# Antibody Fv substitutions against a Micrococcales glutathione S-transferase

Target, a Micrococcales glutathione S-transferase (possibly one domain of it): MAHRTDWDEALVTGEYRTSTRGASLDDVGFIHASRREQLPAVARFVHAGDTEELCVLVLDSETIEAAGTDVRLEDGGDGQLFPHVFGPIRPEWVHDVLPAVIGADGELRF

Starting Fv: VH: QVQLKESGPGLVAPSQSLSITCTVSGFLSLYYRVNWVRQPPGKGLEWLGMIFDGGLTAYNSALKSRLSISKDNSKSQVFLKMNSLHTDDTARYYCARLDYLMKEYWGQGTTLTVSS VL: DIQMTQSPASLSASVGETVTITCRASGNIGSYLAWYQQKQGKSPQLLVYYADDLADGVPSRFSGSGSGTQYSLKINSLQPEDFGSYYCQHYTSDTSTFGGGTKLEIK

The predicted pose of the binder on its target:
Amino acid sequence: MAHRTDWDEALVTGEYRTSTRGASLDDVGFIHASRREQLPAVARFVHAGDTEELCVLVLDSETIEAAGTDVRLEDGGDGQLFPHVFGPIRPEWVHDVLPAVIGADGELRF
Amino acid sequence: QVQLKESGPGLVAPSQSLSITCTVSGFLSLYYRVNWVRQPPGKGLEWLGMIFDGGLTAYNSALKSRLSISKDNSKSQVFLKMNSLHTDDTARYYCARLDYLMKEYWGQGTTLTVSS
Amino acid sequence: DIQMTQSPASLSASVGETVTITCRASGNIGSYLAWYQQKQGKSPQLLVYYADDLADGVPSRFSGSGSGTQYSLKINSLQPEDFGSYYCQHYTSDTSTFGGGTKLEIK
Repeated sequence: MAHRTDWDEALVTGEYRTSTRGASLDDVGFIHASRREQLPAVARFVHAGDTEELCVLVLDSETIEAAGTDVRLEDGGDGQLFPHVFGPIRPEWVHDVLPAVIGADGELRF
Repeated sequence: QVQLKESGPGLVAPSQSLSITCTVSGFLSLYYRVNWVRQPPGKGLEWLGMIFDGGLTAYNSALKSRLSISKDNSKSQVFLKMNSLHTDDTARYYCARLDYLMKEYWGQGTTLTVSS
Repeated sequence: DIQMTQSPASLSASVGETVTITCRASGNIGSYLAWYQQKQGKSPQLLVYYADDLADGVPSRFSGSGSGTQYSLKINSLQPEDFGSYYCQHYTSDTSTFGGGTKLEIK
């Protein structure tokens, strides 16, 4: 899940470096990602009351690893594993960009 | 089990600065926020600010100029600093940790008295 | 900033009664409302989050409802352990605001 402005910047620079809201790859050492089924709970928590335009960047871990960037499944709590990307995301790895909204009911739609 | 414990100076003179440490132990999720909340004697709860797992902070707008929240992940500690103390800052100070599954743990709180 | 107006400030009730506590926001807060219980001398405990979801271990006699600017906490069939103070809280990733609190006393 990303702010549209961060994605637009990555298209110019060639690198997406935002890990989570207000934290970069340099701050954390990796970019937080999630599987599709994990995204609703994480988005509702991380983006509570967020009015900025959102989008979902769809990635394939095999493509990322084939390019030489490490992707690890790490425990995000409760024994749930989350993918962490240990390097900047290149726009060519993103095979879809889906508009996303969190409704007043807290439901993520994308 | 997850446990939080606040530690602070107890008694501080007006115009001085406060530093309270929240020590977190037990299993921890990667998506969380730590809130700081105070409660003056006989009064309600007042939110002071928070820090996310990634280090992003947010503050109560009325107190923002006097507050700083930071953390040290290697020690599992979160810090609250408040400058220019007034007697009105006398309260019990709590830290609380909330994760993305909406599980929340509170410390027992520590009392700060601001008195000359 | 969102302001939270909680009512009543105090409430007396008997064991077995049903009570409702209300919270009014100064603007639309959607589902980002929580309810807390605080027993005298203890830390607050989360009861309800996202307006109507019960926290783990909270008895089903507690329920939250509301949307927009008006929210309620309902406690069915009061038990002796339910007496104490209750707070609503609006929360986002940028801010949080508590209501003024409601003291629930045994009659």

The site centered on a nonpolar helical patch (A41, V42, F45, V46) beside H32, F82 and H84. Around it lay loops carrying R21, A48 to D50, and G76 to D78. Heavy-chain (HC) residues covered the patch, while the light chain (LC) reached R21, R44, A48 and G49.

All structures and binding outcomes were computed rather than measured. Numbering is sequential along each chain, and residues without HC or LC belong to the target. Each variant was built on, and compared with, the working design, meaning the best one up to that point.

## HC Y100W

HC Y100, in CDR-H3, rested against A41, V42, F45 and F82. With tryptophan there, predicted binding was reduced. The larger ring kept those neighbors and reached Q80, but LC S31 lost its hydrogen bond to R44, suggesting that the extra bulk shifted the fit.

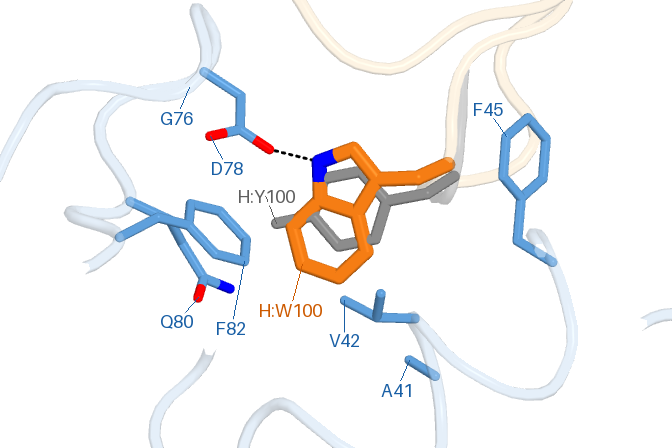
HC Y100W near A41, V42, F45, Q80 and F82, with the old side chain gray, the new one orange and target residues blue. Throughout, dashed lines are the polar contacts of just the one model drawn; only those that persist from model to model count as bonds in the text.

## HC Y31F and HC D53Y

HC Y31, in CDR-H1, hydrogen-bonded to H32 and lay against V42, V46 and F82; HC D53, in CDR-H2, only grazed T20 and H32. The modelled interaction got much weaker, and the complex could not be placed reliably. Removing a hydroxyl and adding a bulky ring were tested together, so neither could be singled out.

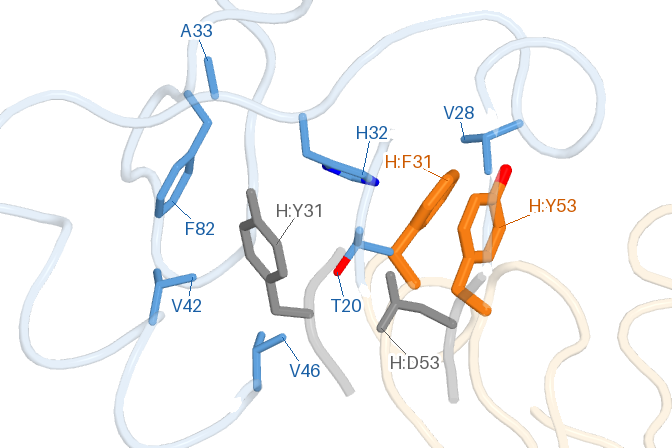
HC Y31F and HC D53Y, overlaid on the earlier pose, near T20, H32, V42, V46 and F82.

## HC Y31W

Tryptophan next replaced HC Y31, the hydrogen-bond partner of H32. Predicted binding was essentially unchanged. The indole covered H32, V42, V46 and F82 without that bond, and LC D94 gained a salt bridge to R21. Nonpolar coverage seemed to matter more here than the hydroxyl.

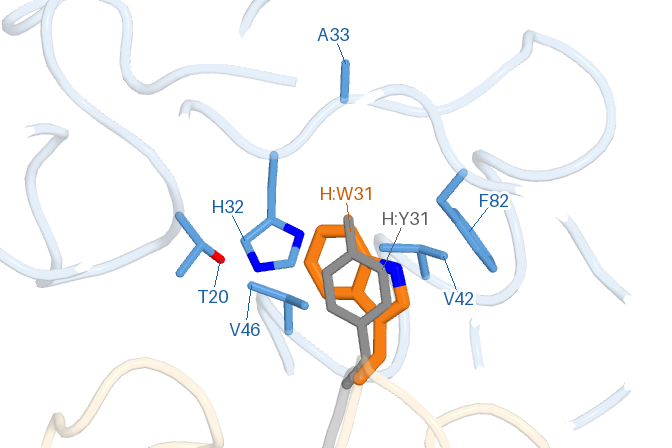
HC Y31W with H32, V42, V46 and F82.

## HC L30D

HC L30, in CDR-H1, touched G76 and formed a backbone hydrogen bond with it. Aspartate improved predicted binding, and this variant became the working design. The carboxylate hydrogen-bonded to H32 and H84, and the residue also contacted G76 and F82. The histidines probably offered polar partners that leucine could not use.

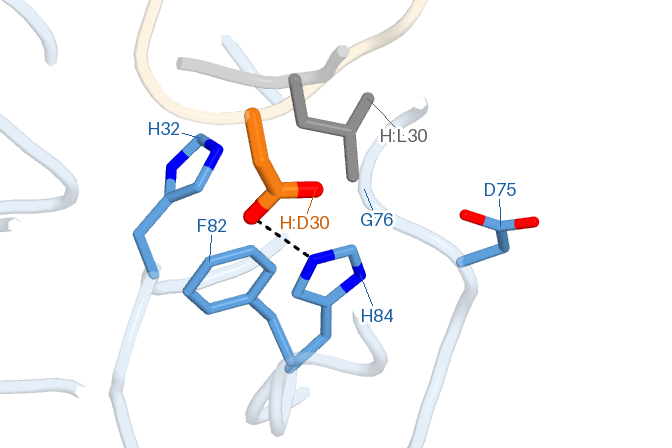
HC L30D with H32, G76, F82 and H84.

## HC K103D

HC K103, in CDR-H3, made only marginal contact with D78. Reversing its charge sharply reduced predicted binding and left the pose uncertain. Another carboxylate near the acidic D78 may have been repelled, or the loop's shape disturbed.

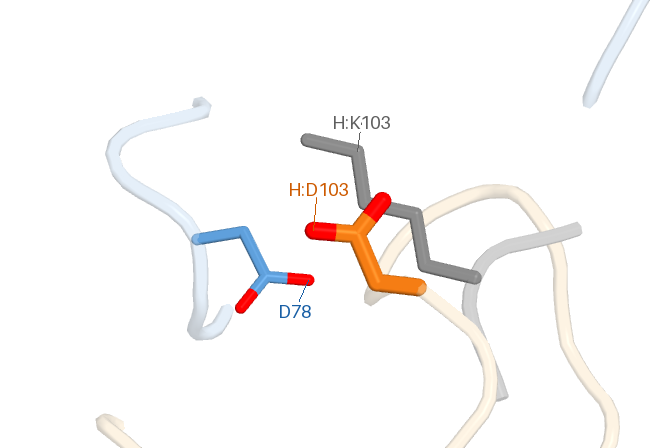
HC K103D, overlaid on the earlier pose, near D78.

## HC Y100H

Histidine replaced HC Y100, whose ring spanned A41, V42, F45 and F82. The modelled interaction got much weaker. Contact with A41 disappeared, and the smaller, more polar ring was probably a poor match for the nonpolar patch. Tyrosine thus outperformed both a larger and a smaller ring.

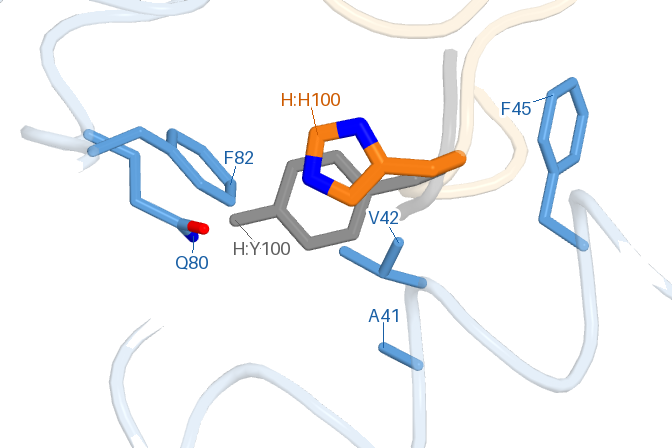
HC Y100H with A41, V42, F45 and F82.

## LC D52S and LC S93F

LC D52, in CDR-L2, had no persistent target contact, while LC S93, in CDR-L3, hydrogen-bonded to R21 and the A48 backbone. Predicted binding improved, and both substitutions entered the working design.

LC F93 gave up serine's side-chain hydrogen bonds, kept the backbone bond to A48 and lay against R21, G49 and D50. Elsewhere, HC S29 and HC Y31 gained hydrogen bonds to the backbones of G76 and A33, respectively. LC S52 remained out of contact, making the new ring the likelier contributor, although the pair was never separated.

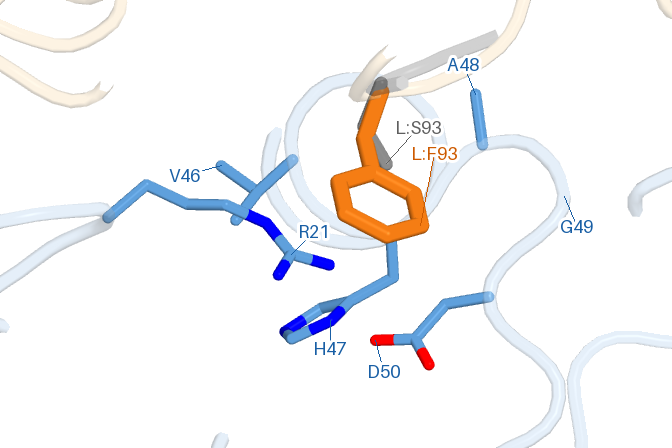
LC S93F with R21, A48, G49 and D50.

## HC Y32R

HC Y32, in CDR-H1, just brushed F45. With arginine, predicted binding was greatly reduced and no dependable pose emerged. So light a contact did not explain the loss; the ring may have supported the loop, or a charge may have been unwelcome near F45.

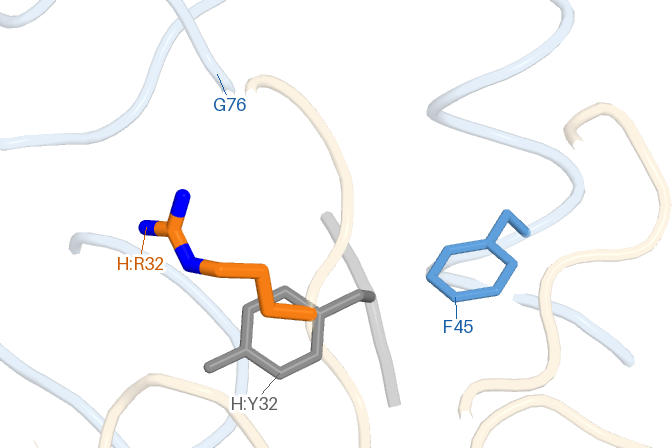
HC Y32R, overlaid on the earlier pose, near F45 and G76.

## HC Y31L and HC Y32F

HC Y31 covered H32, V42, V46 and F82 and bonded to the A33 backbone, while HC Y32 skimmed F45. Changing both left the modelled interaction about as strong. Leucine lost V46 and the hydrogen bond but retained the other neighbors, and phenylalanine still skimmed F45. Keeping both positions hydrophobic apparently sufficed.

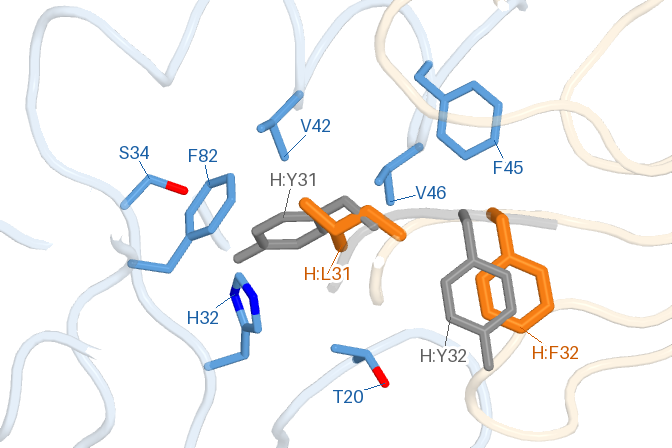
HC Y31L and HC Y32F with H32, V42, F45, V46 and F82.

## LC F93R

LC F93 lay across R21, G49 and D50, with its backbone bonded to A48. Substituting arginine weakened the modelled interaction. It formed salt bridges with D50 and E52, but lost G49 and brought positive charge close to R21. Repulsion and the loss of the ring plausibly outweighed these exposed ion pairs.

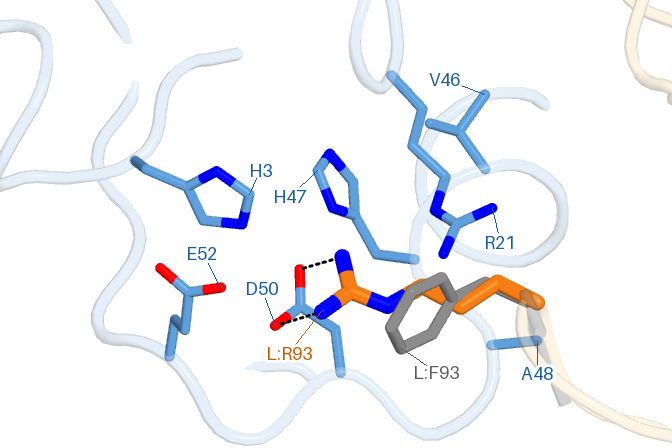
LC F93R with R21, A48, D50 and E52.

## HC D99R

HC D99, in CDR-H3, sat close to the similarly charged D78. Predicted binding fell steeply with arginine, and the binder's placement became unreliable. Charge pairing with D78 would have suggested the opposite, so the aspartate may instead have helped shape the loop carrying HC Y100.

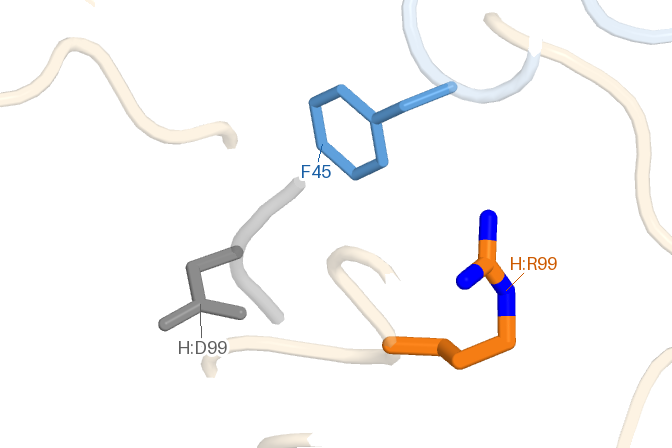
HC D99R, overlaid on the earlier pose, near F45.

## HC L28F and HC S29Y

In CDR-H1, HC L28 lightly touched G76 to D78, and HC S29 hydrogen-bonded to the backbones of D75 and G76. Aromatic residues at both positions left predicted binding about level. HC F28 merely grazed G76, and HC Y29 kept only the backbone bond to G76. This glycine-rich edge seemed to offer large rings little to rest on.

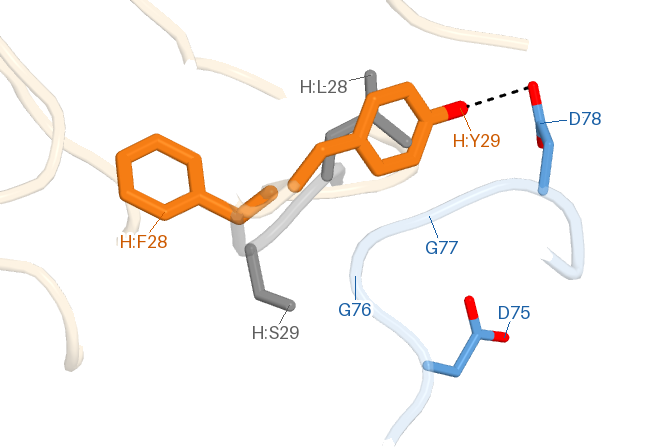
HC L28F and HC S29Y with D75, G76, G77 and D78.

## HC S29D

Aspartate replaced HC S29, which bonded to the D75 and G76 backbones. No clear change in predicted binding followed. The D75 bond was lost, but the backbone bond to G76 persisted, as it had with tyrosine, suggesting that this position worked mainly through its main chain.

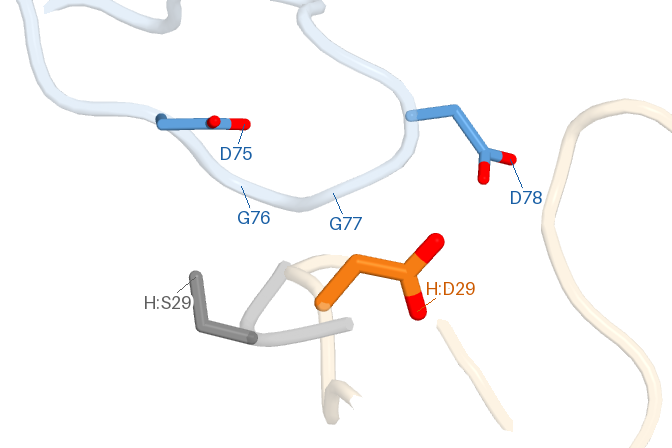
HC S29D with D75, G76, G77 and D78.

## HC F52E

HC F52, in CDR-H2, leaned against R21 and F45. The modelled interaction got stronger with glutamate, which was carried into the working design. HC E52 traded the ring's contacts for a salt bridge with R21. HC R33 now also lay near R21, so the carboxylate may have eased repulsion between the arginines.

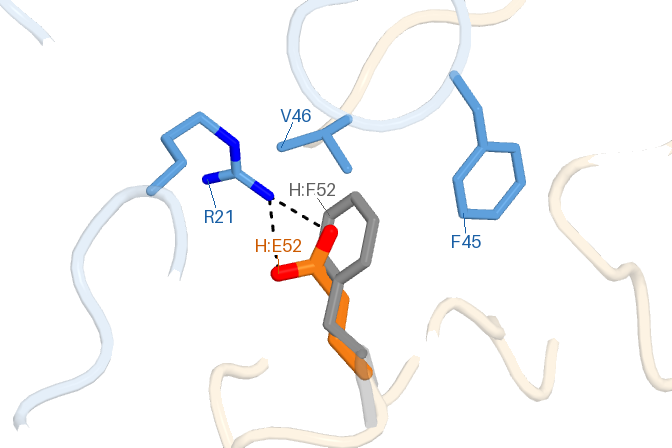
HC F52E with R21, F45 and V46.

## HC M102Q

HC M102, in CDR-H3, by now made only glancing contact with F45. Glutamine left predicted binding effectively unchanged. It touched F45 just as lightly, consistent with a peripheral position that tolerated a polar side chain of similar length.

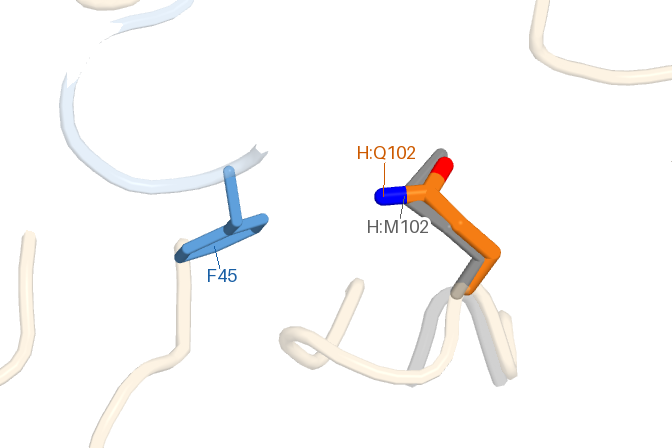
HC M102Q beside F45.

## LC Y91H

LC Y91, in CDR-L3, had no lasting contact with the target. The modelled interaction held steady with histidine. The new ring also stayed out of reach, and small contact shifts elsewhere brought no evident benefit.

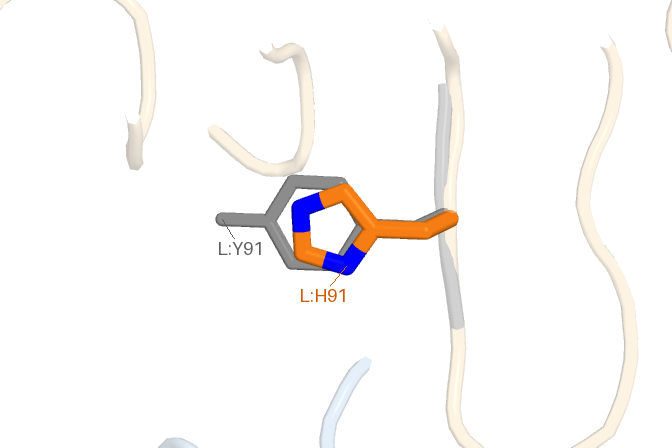
LC Y91H, with no target residue close enough to be drawn.

## HC Y31L and LC Y32W

HC Y31 contacted T20, H32, V42, V46 and F82, and LC Y32, in CDR-L1, rested on A48. Together, the substitutions reduced predicted binding. Tryptophan additionally reached G49, I102 and G106, but leucine lost T20 and V46, and HC L28 drew away from G77 and D78.

Wider contact at the rim may not have made up for thinner coverage at the center. However, HC Y31L had been tolerated in an earlier pairing, so the cause remained unresolved.

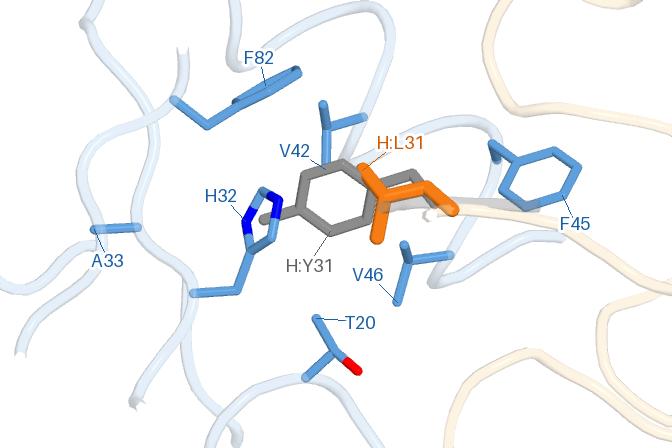
HC Y31L with T20, H32, V42, V46 and F82.

## LC T95S

LC T95, in CDR-L3, did not consistently touch the target. With serine, predicted binding stayed about the same. This residue made no stable contact either, so the missing methyl group probably mattered little.

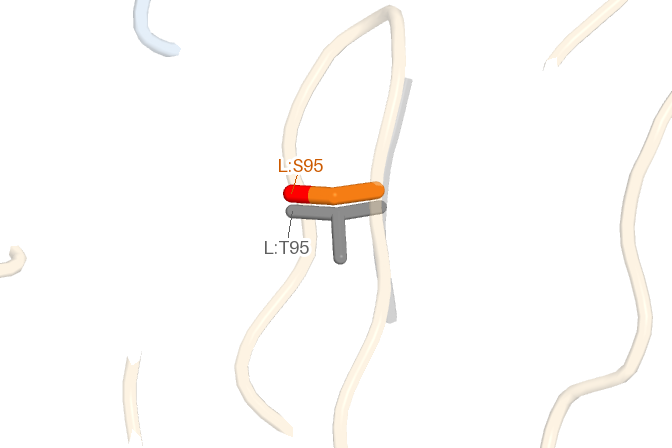
LC T95S, with no target residue close enough to be drawn.

## The final design

The best design combined HC L30D, HC F52E, LC D52S and LC S93F. Its predicted binding was greatly improved over the start, and its interface was modelled with confidence.

Final Fv: VH: QVQLKESGPGLVAPSQSLSITCTVSGFLSDYYRVNWVRQPPGKGLEWLGMIEDGGLTAYNSALKSRLSISKDNSKSQVFLKMNSLHTDDTARYYCARLDYLMKEYWGQGTTLTVSS VL: DIQMTQSPASLSASVGETVTITCRASGNIGSYLAWYQQKQGKSPQLLVYYASDLADGVPSRFSGSGSGTQYSLKINSLQPEDFGSYYCQHYTFDTSTFGGGTKLEIK

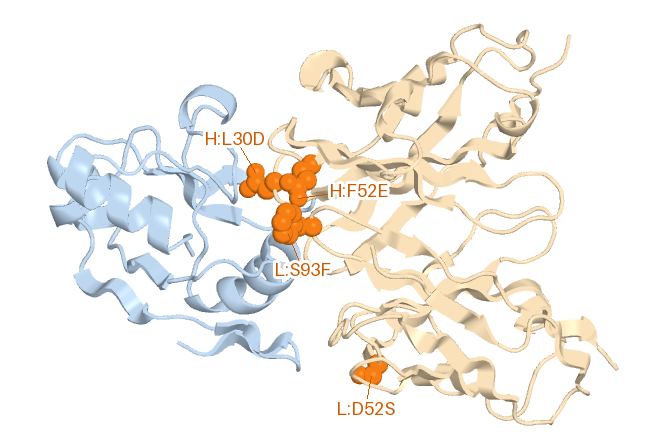
The final complex, with the target pale blue, the binder pale orange and side chains that differ from the start as orange spheres.

## What the target favored

The predictions favored a hydrophobic center. Tyrosine was the best ring tried at HC 100, over A41, V42, F45 and F82. HC 31 suited a large hydrophobic residue against H32, V42 and V46: tyrosine and tryptophan were comparable, while leucine gave mixed results in pairs. HC R33 and HC L98 also held F45, but were not varied.

Around this center, the predictions favored carboxylates with specific partners: aspartate at HC 30 by H32 and H84, and glutamate at HC 52 facing R21. Phenylalanine at LC 93, introduced with LC D52S, fitted across R21, G49 and D50. HC 29 appeared to need mainly its backbone bond to G76, while the substitutions at HC 102, LC 91 and LC 95 made little difference.

The predictions argued against a larger or more polar ring at HC 100, arginine at LC 93, and the pairs HC Y31F with HC D53Y and HC Y31L with LC Y32W. They also strongly disfavored arginine at HC 32 and charge reversals at HC 99 or HC 103, even though those positions made little direct contact with the target.